# Mutating a minibinder against a Shimia chalcone isomerase family protein

The target is a chalcone isomerase family protein from Shimia, possibly a single domain of it.

Target sequence: MRTKLADTARITALSGLLLLSLLLTGARADVARTGLSNPERLGSVTVRYLGIAIYDAELFTSGGTDFRWQAPMALRLTYRRGFSADQLTDATMTEITRMNGESASDAKLRADLATCYRDVKKGDEITATSQGSNAVSLWLNNRKVCTLNSAGIQKRFFGIWLAPESRMARLSPQLKGK

The 63-residue starting binder: MNIDFLRELKDKLEEKYAEKNGDLELEDAIIIAASLIDTGDNGGELDEDDMKLLEKMMELVDQ

Structure prediction before any mutation:
């Protein structure tokens, strides 16, 4: 009994530390669960509207390889304020149209985004992951909400943050780790 | 915060945007105003960052 009580106390203490460690790691969106192999972060930026931080953006590649169009990549957005699904849809389509002009596929893309997006609140994370040119999967926290399938959709969607034509082109080097 | 005030502010921003077609700052302000209205409609309170955004939106209307 005496020796077993000491062993029980050690096991309980170790179990308590493991549980605390799991709680401290939290429920951050896990980029690896979105299908990006061996994700490593290249960089991060804070996006500001009217001088106020709206969200943080982080770019990941497989193994930390340099950014390259058509290669696998993920972008994790951590929101600092809430937006409705409609606001996210409108903002996404506005930026895509500004950079690329109007396209016959815009009505379908808007409809797809409207079914994909959910309302976000402060602390929510949207992850966009793409394995190549023609598909982008969208995730809210750790739940997949859709896949956008369209020719060239990787560049159209990720271009919002990463294209030289973007209103955010000044932030792109920092996001790419430069 | 008075939701009717936020709706009136958004309307004024939209009027200015129509006069200054393509102004990105006004575009961002309209998006943020809509978000603040949704916060109020859901019974939420405006935090310090929301109040700073409100101040900047009022400045944009007055320009």
């Amino acid at each position: 009994m005496r020796t077993k009580l000491a062993d029980t106390a050690r096991i309980t203490a170790l179990s308590g530390l493991l549980l605390l460690s799991l709680l401290l790691t939290g429920a951050r969106a896990d980029v690896a669960r979105t299908g990006l192999s061996n994700p490593e972060r290249l960089g991060s930026v804070t996006v500001r509207y009217l001088g106020i931080a709206i969200y943080d953006a982080e770019l990941f590649t497989s193994g930390g390889t340099d950014f390259r169009w058509q290669a696998p990549m993920a972008l994790r957005l951590t929101y600092r304020r809430g937006f409705s699904a409609d606001q996210l849809t409108d903002a996404t389509m506005t930026e895509i149209t500004r950079m690329n002009g109007e396209s016959a596929s815009d009505a379908k893309l808007r409809a797809d985004l409207a079914t994909c997006y959910r309302d976000v609140k402060k602390g929510d994370e949207i992850t966009a992951t793409s394995q190549g040119s023609n598909a982008v999967s969208l995730w809210l926290n750790n739940r997949k909400v859709c896949t956008l399938n369209s020719a060239g959709i990787q560049k159209r969607f990720f271009g919002i943050w990463l294209a030289p034509e973007s209103r955010m082109a000044r932030l792109s080097p920092q996001l790419k780790g430069k | 915060m008075n939701i009717d005030f936020l709706r009136e502010l958004k309307d004024k921003l939209e009027e200015k945007y129509a006069e200054k077609n393509g102004d990105l700052e006004l575009e961002d302000a309209i998006i943020i105003a809509a978000s603040l209205i949704d916060t109020g409609d859901n019974g939420g309170e405006l935090d310090e960052d929301d109040m700073k955004l409100l101040e900047k939106m009022m400045e944009l209307v007055d320009q």

The target's site spans strands (Y49, I52, I54), loops (L50, R81 to S84, R167) and helical residues (Q87, D90, A91, T94, E95, R98). The binder meets it with helices 2 and 3.

All structures here are computed, and the binding outcomes are judged from them rather than measured. Each mutant is compared with the baseline, the best design so far.

## A to S at position 34

Q: What is the predicted effect of this mutation on complex formation?

A: Essentially none, so the baseline stays. This helix 2 residue hydrogen-bonds to target Q87 through its backbone, which either side chain allows. Serine adds some contact with Q87, to no evident benefit.

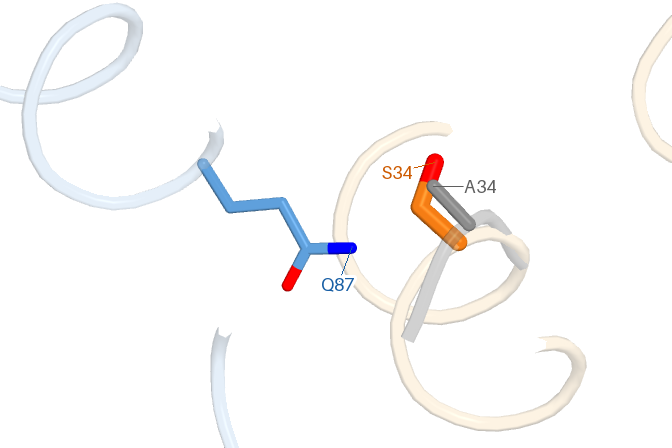
A to S at position 34 beside target Q87, with the old side chain gray, the new one orange and target residues blue. The close-ups each come from a single predicted structure, whose polar contacts are dashed; the text goes by what most predictions agree on, which may be fewer bonds.

## D to N at position 28, A to Y at 29, K to L at 56

Q: Do these mutations do anything to binding?

A: Yes, they are predicted to weaken it. On helix 2, N28 reduces a salt bridge with target R167 to a hydrogen bond, while Y29 touches target Y49 as well as L50. On helix 3, L56 keeps its contact with target L50. Binder E27 switches from target R98 to R167. The altered charge pairing may cost, but no mutation is isolated.

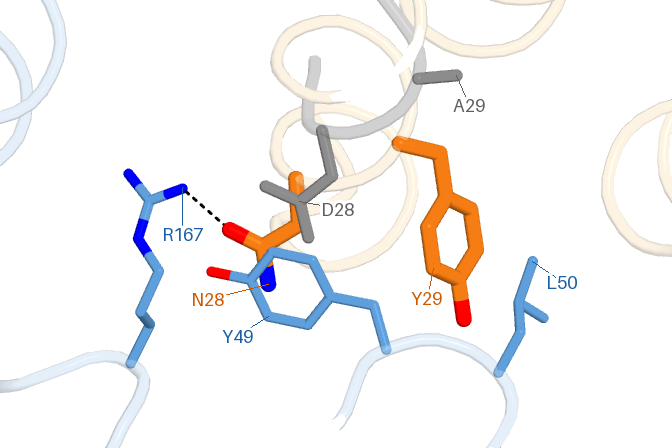
D to N at position 28 and A to Y at 29, with target Y49, L50 and R167.

## L to M at position 36

Q: Does this substitution tend to improve or spoil binding?

A: It spoils predicted binding badly, and the mutant cannot be placed reliably on the target. Binder L36, on helix 2, only grazes target R81, so contacts do not explain the loss. Leucine may support the binder's own fold.

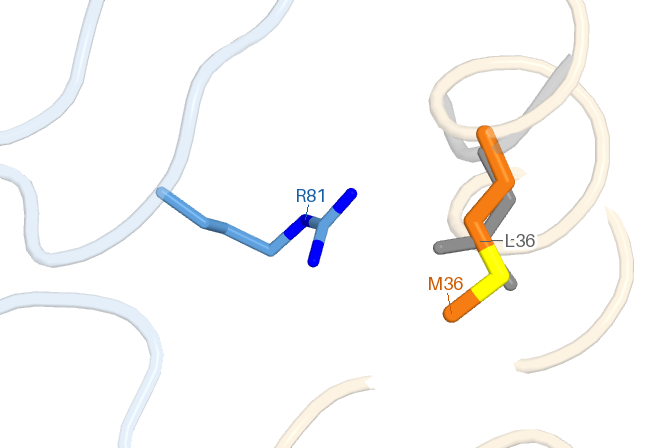
L to M at position 36, overlaid on the baseline's pose near target R81.

## L to R at position 24

Q: Does this mutation make the binder bind better?

A: No, it is predicted to bind worse. Binder L24, on helix 2, rests against target R98 and R167. Arginine keeps those contacts but brings positive charge to both, which probably causes repulsion.

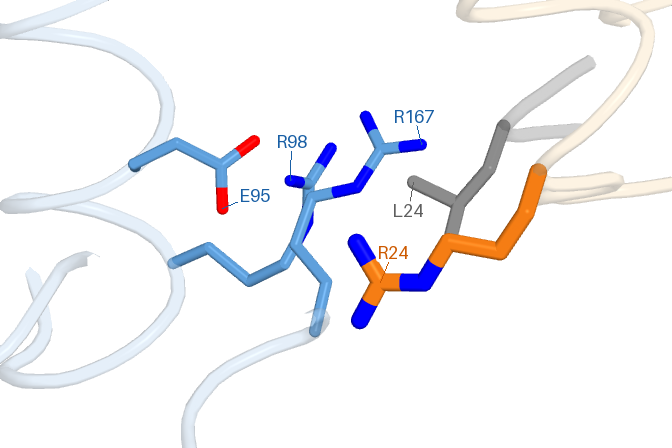
L to R at position 24, with target E95, R98 and R167.

## E to D at position 27

Q: Is this mutation likely to strengthen, weaken or preserve binding?

A: Weaken it, by this estimate. Binder E27, on helix 2, forms a salt bridge with target R98 but lies near the negative target E95. The shorter aspartate loses the bridge and just brushes target T94. It seems to keep a charge without the compensating partner.

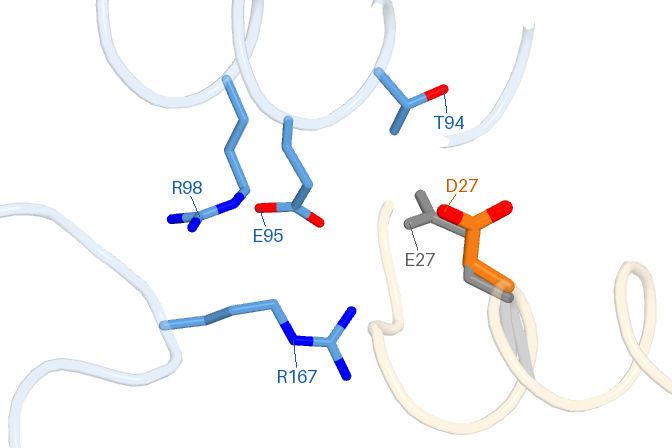
E to D at position 27, with target T94, E95, R98 and R167.

## T to W at position 39

Q: Is this a favourable change for binding?

A: No, it is predicted to be unfavourable. Binder T39, on helix 2, lightly touches target R81. Tryptophan finds no consistent contact, and binder S35 loses its hydrogen bond to R81. The bulky ring may disturb this polar patch.

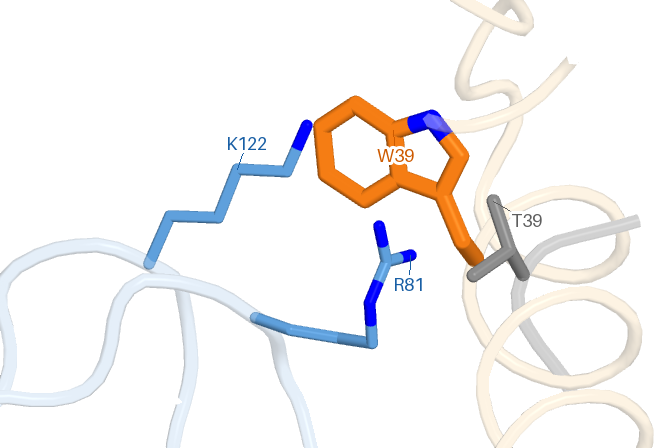
T to W at position 39, with target R81 and K122.

## I to H at position 32

Q: How should this mutation affect complex formation?

A: Complex formation is predicted to be disfavoured. Binder I32, on helix 2, lies against target Y49 and F83. Histidine keeps both and reaches target I54. Other contacts shift, and binder E27 loses its bridge to target R98. A polar ring probably suits this hydrophobic patch less well, despite touching more of it.

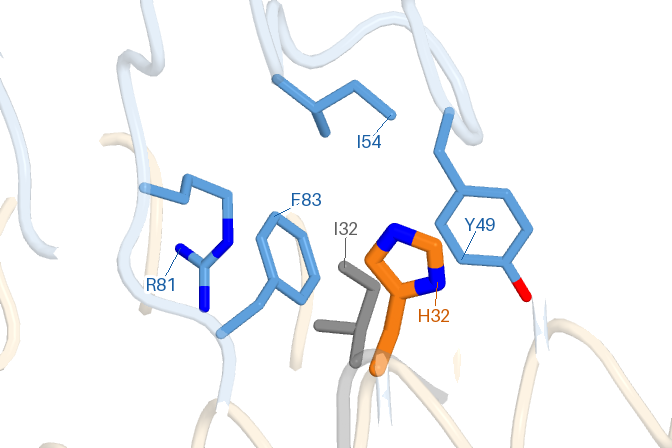
I to H at position 32, with target Y49, I54, R81 and F83.

## E to V at position 27, D to H at 50, K to R at 56

Q: Do these mutations change binding at all?

A: Yes, predicted binding weakens sharply, with no dependable bound arrangement. The mutations remove binder E27's salt bridge to target R98 and, on helix 3, binder D50's bridge to target R81. They also alter the residue beside target L50. Losing the charge pairs may matter, but the effects cannot be separated.

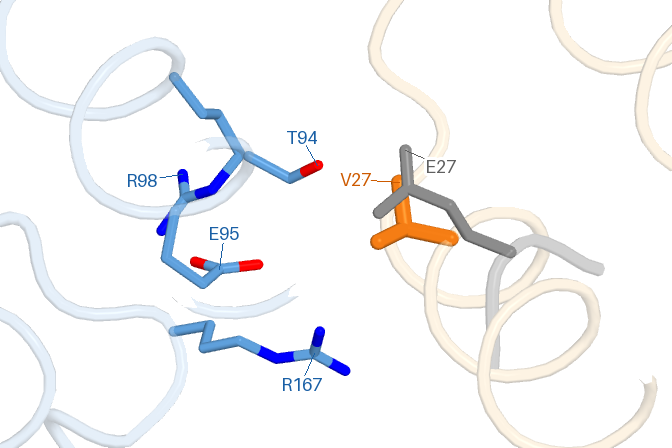
E to V at position 27, with target T94, E95, R98 and R167.

## S to A at position 35

Q: Would this substitution improve or spoil binding?

A: It is predicted to improve it, and this mutant becomes the baseline. Binder S35, on helix 2, hydrogen-bonds to target R81 and the backbone of G82. Alanine gives up those bonds but stays against target F83, while binder T39 takes up bonding to R81. Alanine favours helices and plausibly suits the aromatic neighbour better.

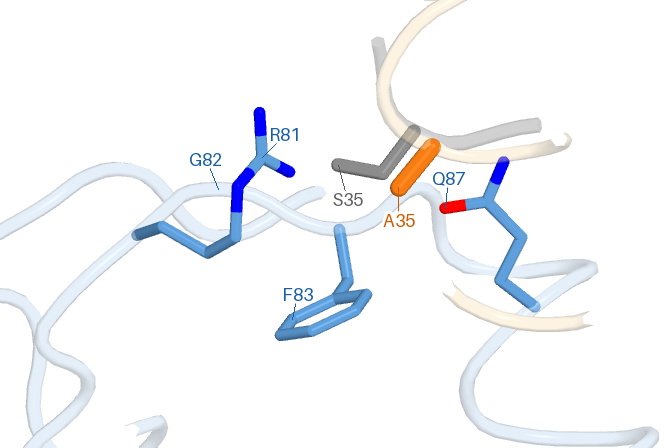
S to A at position 35, with target R81, G82, F83 and Q87.

## A to G at position 29, I to V at 32, M to S at 57

Q: Do these mutations give better binding?

A: No, predicted binding falls. G29 nearly loses touch with target L50, and V32 trades target F83 for L50. Position 57, on helix 3, only skims L50 before and after. Losing F83 is a plausible cost, though all these side chains shrink together.

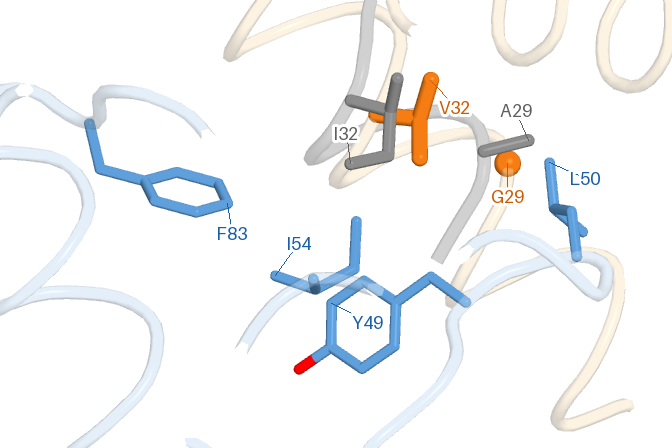
I to V at position 32 and A to G at 29, with target Y49, L50, I54 and F83.

## E to D at position 27, D to N at 28, L to I at 60

Q: What is the best estimate here: stronger, weaker or unchanged binding?

A: Weaker, according to the prediction. D27 stays near target E95 and pairs with target R167 instead of R98. N28 keeps only a hydrogen bond to R167, and position 60, on helix 3, remains marginal to target L50. Moving the salt bridge from position 28 to 27 may be a poor exchange.

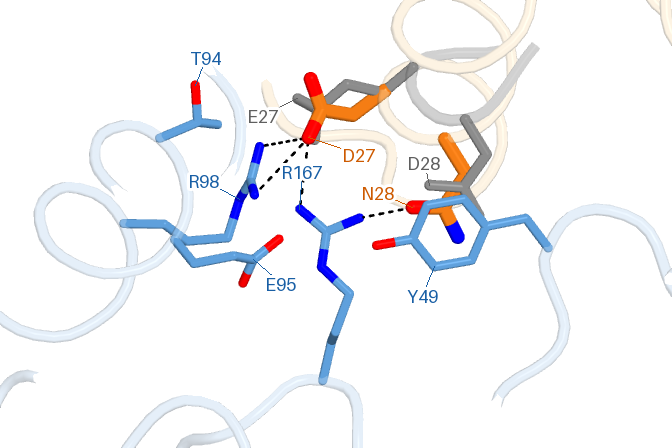
E to D at position 27 and D to N at 28, with target Y49, T94, E95, R98 and R167.

## E to S at position 27

Q: Does this change favour binding?

A: Yes, it is predicted to, and the mutant becomes the baseline, keeping A35. Serine gives up the bridge to target R98 and hardly meets T94, but removes the negative charge near E95. Binder I31 gains contact with target A91. Aspartate also loses the bridge yet fares worse, suggesting that shedding the charge is what helps.

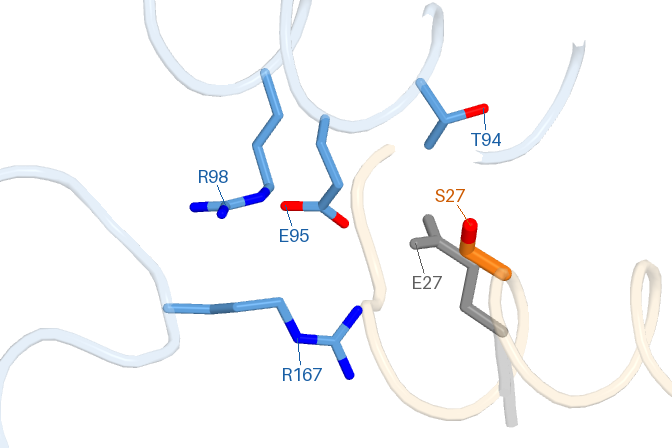
E to S at position 27, with target T94, E95, R98 and R167.

## S to N at position 27, D to Q at 28, D to V at 38

Q: What do these mutations do to complex formation?

A: It is predicted to be strongly disfavoured, and no trustworthy pose emerges. Position 27 grows, binder D28 gives up the charge that pairs with target R167, and valine cannot make binder D38's hydrogen bond to target Q87. Any of these helix 2 mutations could contribute.

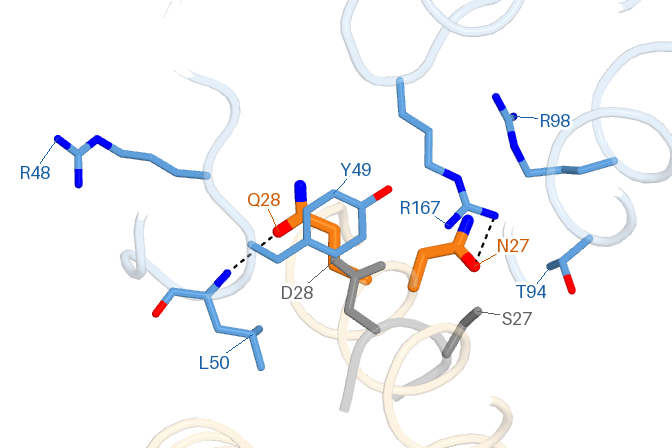
D to Q at position 28 and S to N at 27, with target Y49, T94, R98 and R167 among the residues drawn.

## E to I at position 25

Q: Does this mutation have any effect on binding?

A: Yes, modelled binding weakens. Both side chains, on helix 2, scarcely reach target L50, and binder L24 regains contact with target R167. These contacts do not explain the decline.

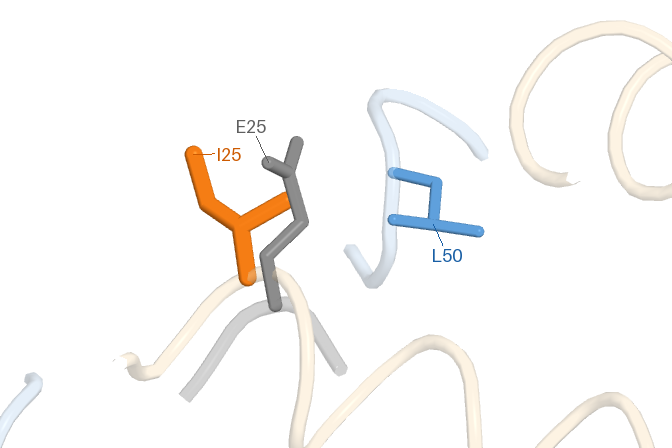
E to I at position 25, near target L50.

## D to E at position 38

Q: Does this substitution tend to help or harm binding?

A: It is predicted to harm it. Binder D38 hydrogen-bonds to target Q87, whereas glutamate only grazes target S84 and Q87. The charge is unchanged, so side-chain length probably matters.

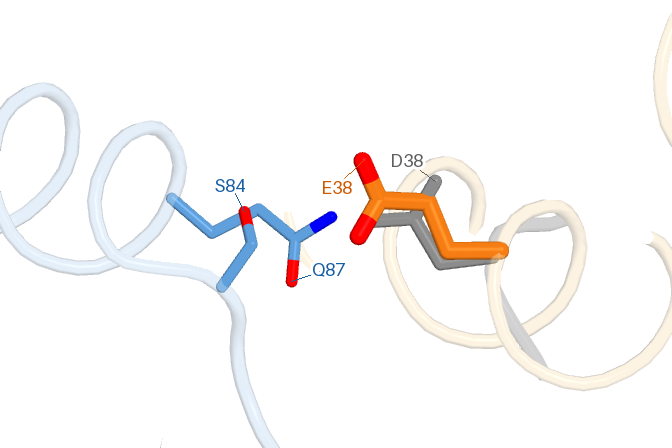
D to E at position 38, with target S84 and Q87.

## L to P at position 24, A to G at 29, K to G at 56

Q: Does this mutant bind the target better?

A: Yes, predicted binding goes up, and it becomes the baseline. P24 touches target R167 as well as R98. G29 exchanges contact with target L50 for a backbone hydrogen bond to Y49, and G56 largely lets go of L50. Binder E25's backbone also bonds to target Y49, binder L53 shifts from L50 to Y49, and binder I31 regains target F83.

Smaller side chains may let the helices settle around Y49. No mutation earns the credit alone, and G29 also appears in an earlier mutant that fares worse.

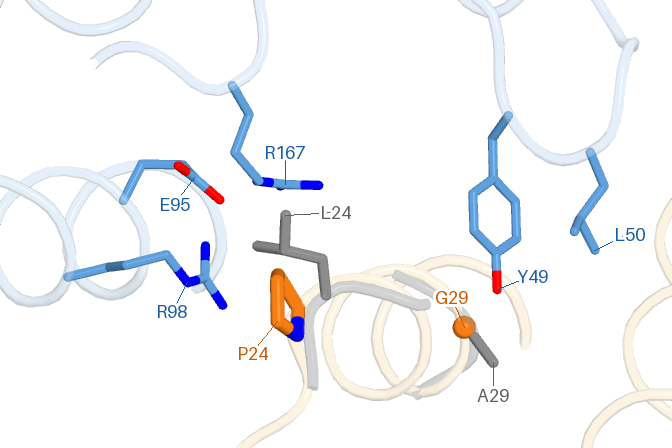
L to P at position 24 and A to G at 29, with target Y49, L50, E95, R98 and R167.

## The resulting design

The best design carries P24, S27, G29, A35 and G56. It is predicted to bind far better than the start, with a confidently modelled interface.

Final sequence: MNIDFLRELKDKLEEKYAEKNGDPELSDGIIIAAALIDTGDNGGELDEDDMKLLEGMMELVDQ

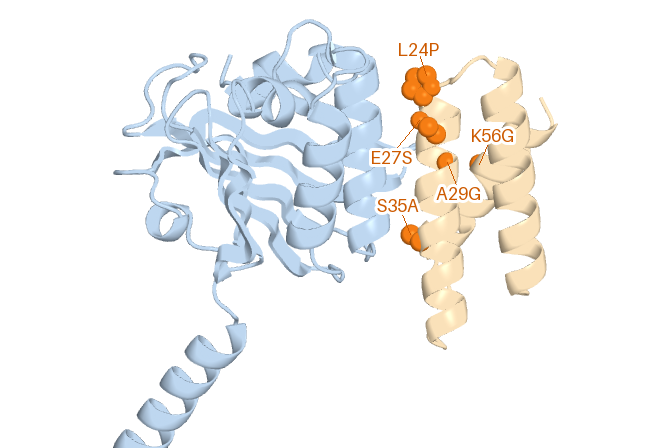
The final complex, with the target pale blue, the binder pale orange and side chains that differ from the start as orange spheres.

## What this target wants from a binder

The predictions favour a hydrophobic centre. Binder I31, I32 and A35 cover target F83, while binder I32, L53 and M57 surround target Y49, which also bonds to the backbone at binder positions 25 and 29. Binder L53 reaches target I52 and I54 too.

Around this centre, the favoured designs keep binder D28 paired with target R167 and binder D50 with target R81, though neither is tested alone. Binder position 38 prefers the short aspartate that bonds to target Q87, and position 39 a small polar residue beside target R81. Position 27 does best with small, neutral serine, and position 24 with an uncharged residue. Position 34 accepts alanine or serine.

The predictions argue against positive charge at binder position 24, an acid at 27, histidine at 32 and bulk at 39. They also favour leaving binder L36 and E25 in place, although their side chains make little contact with the target.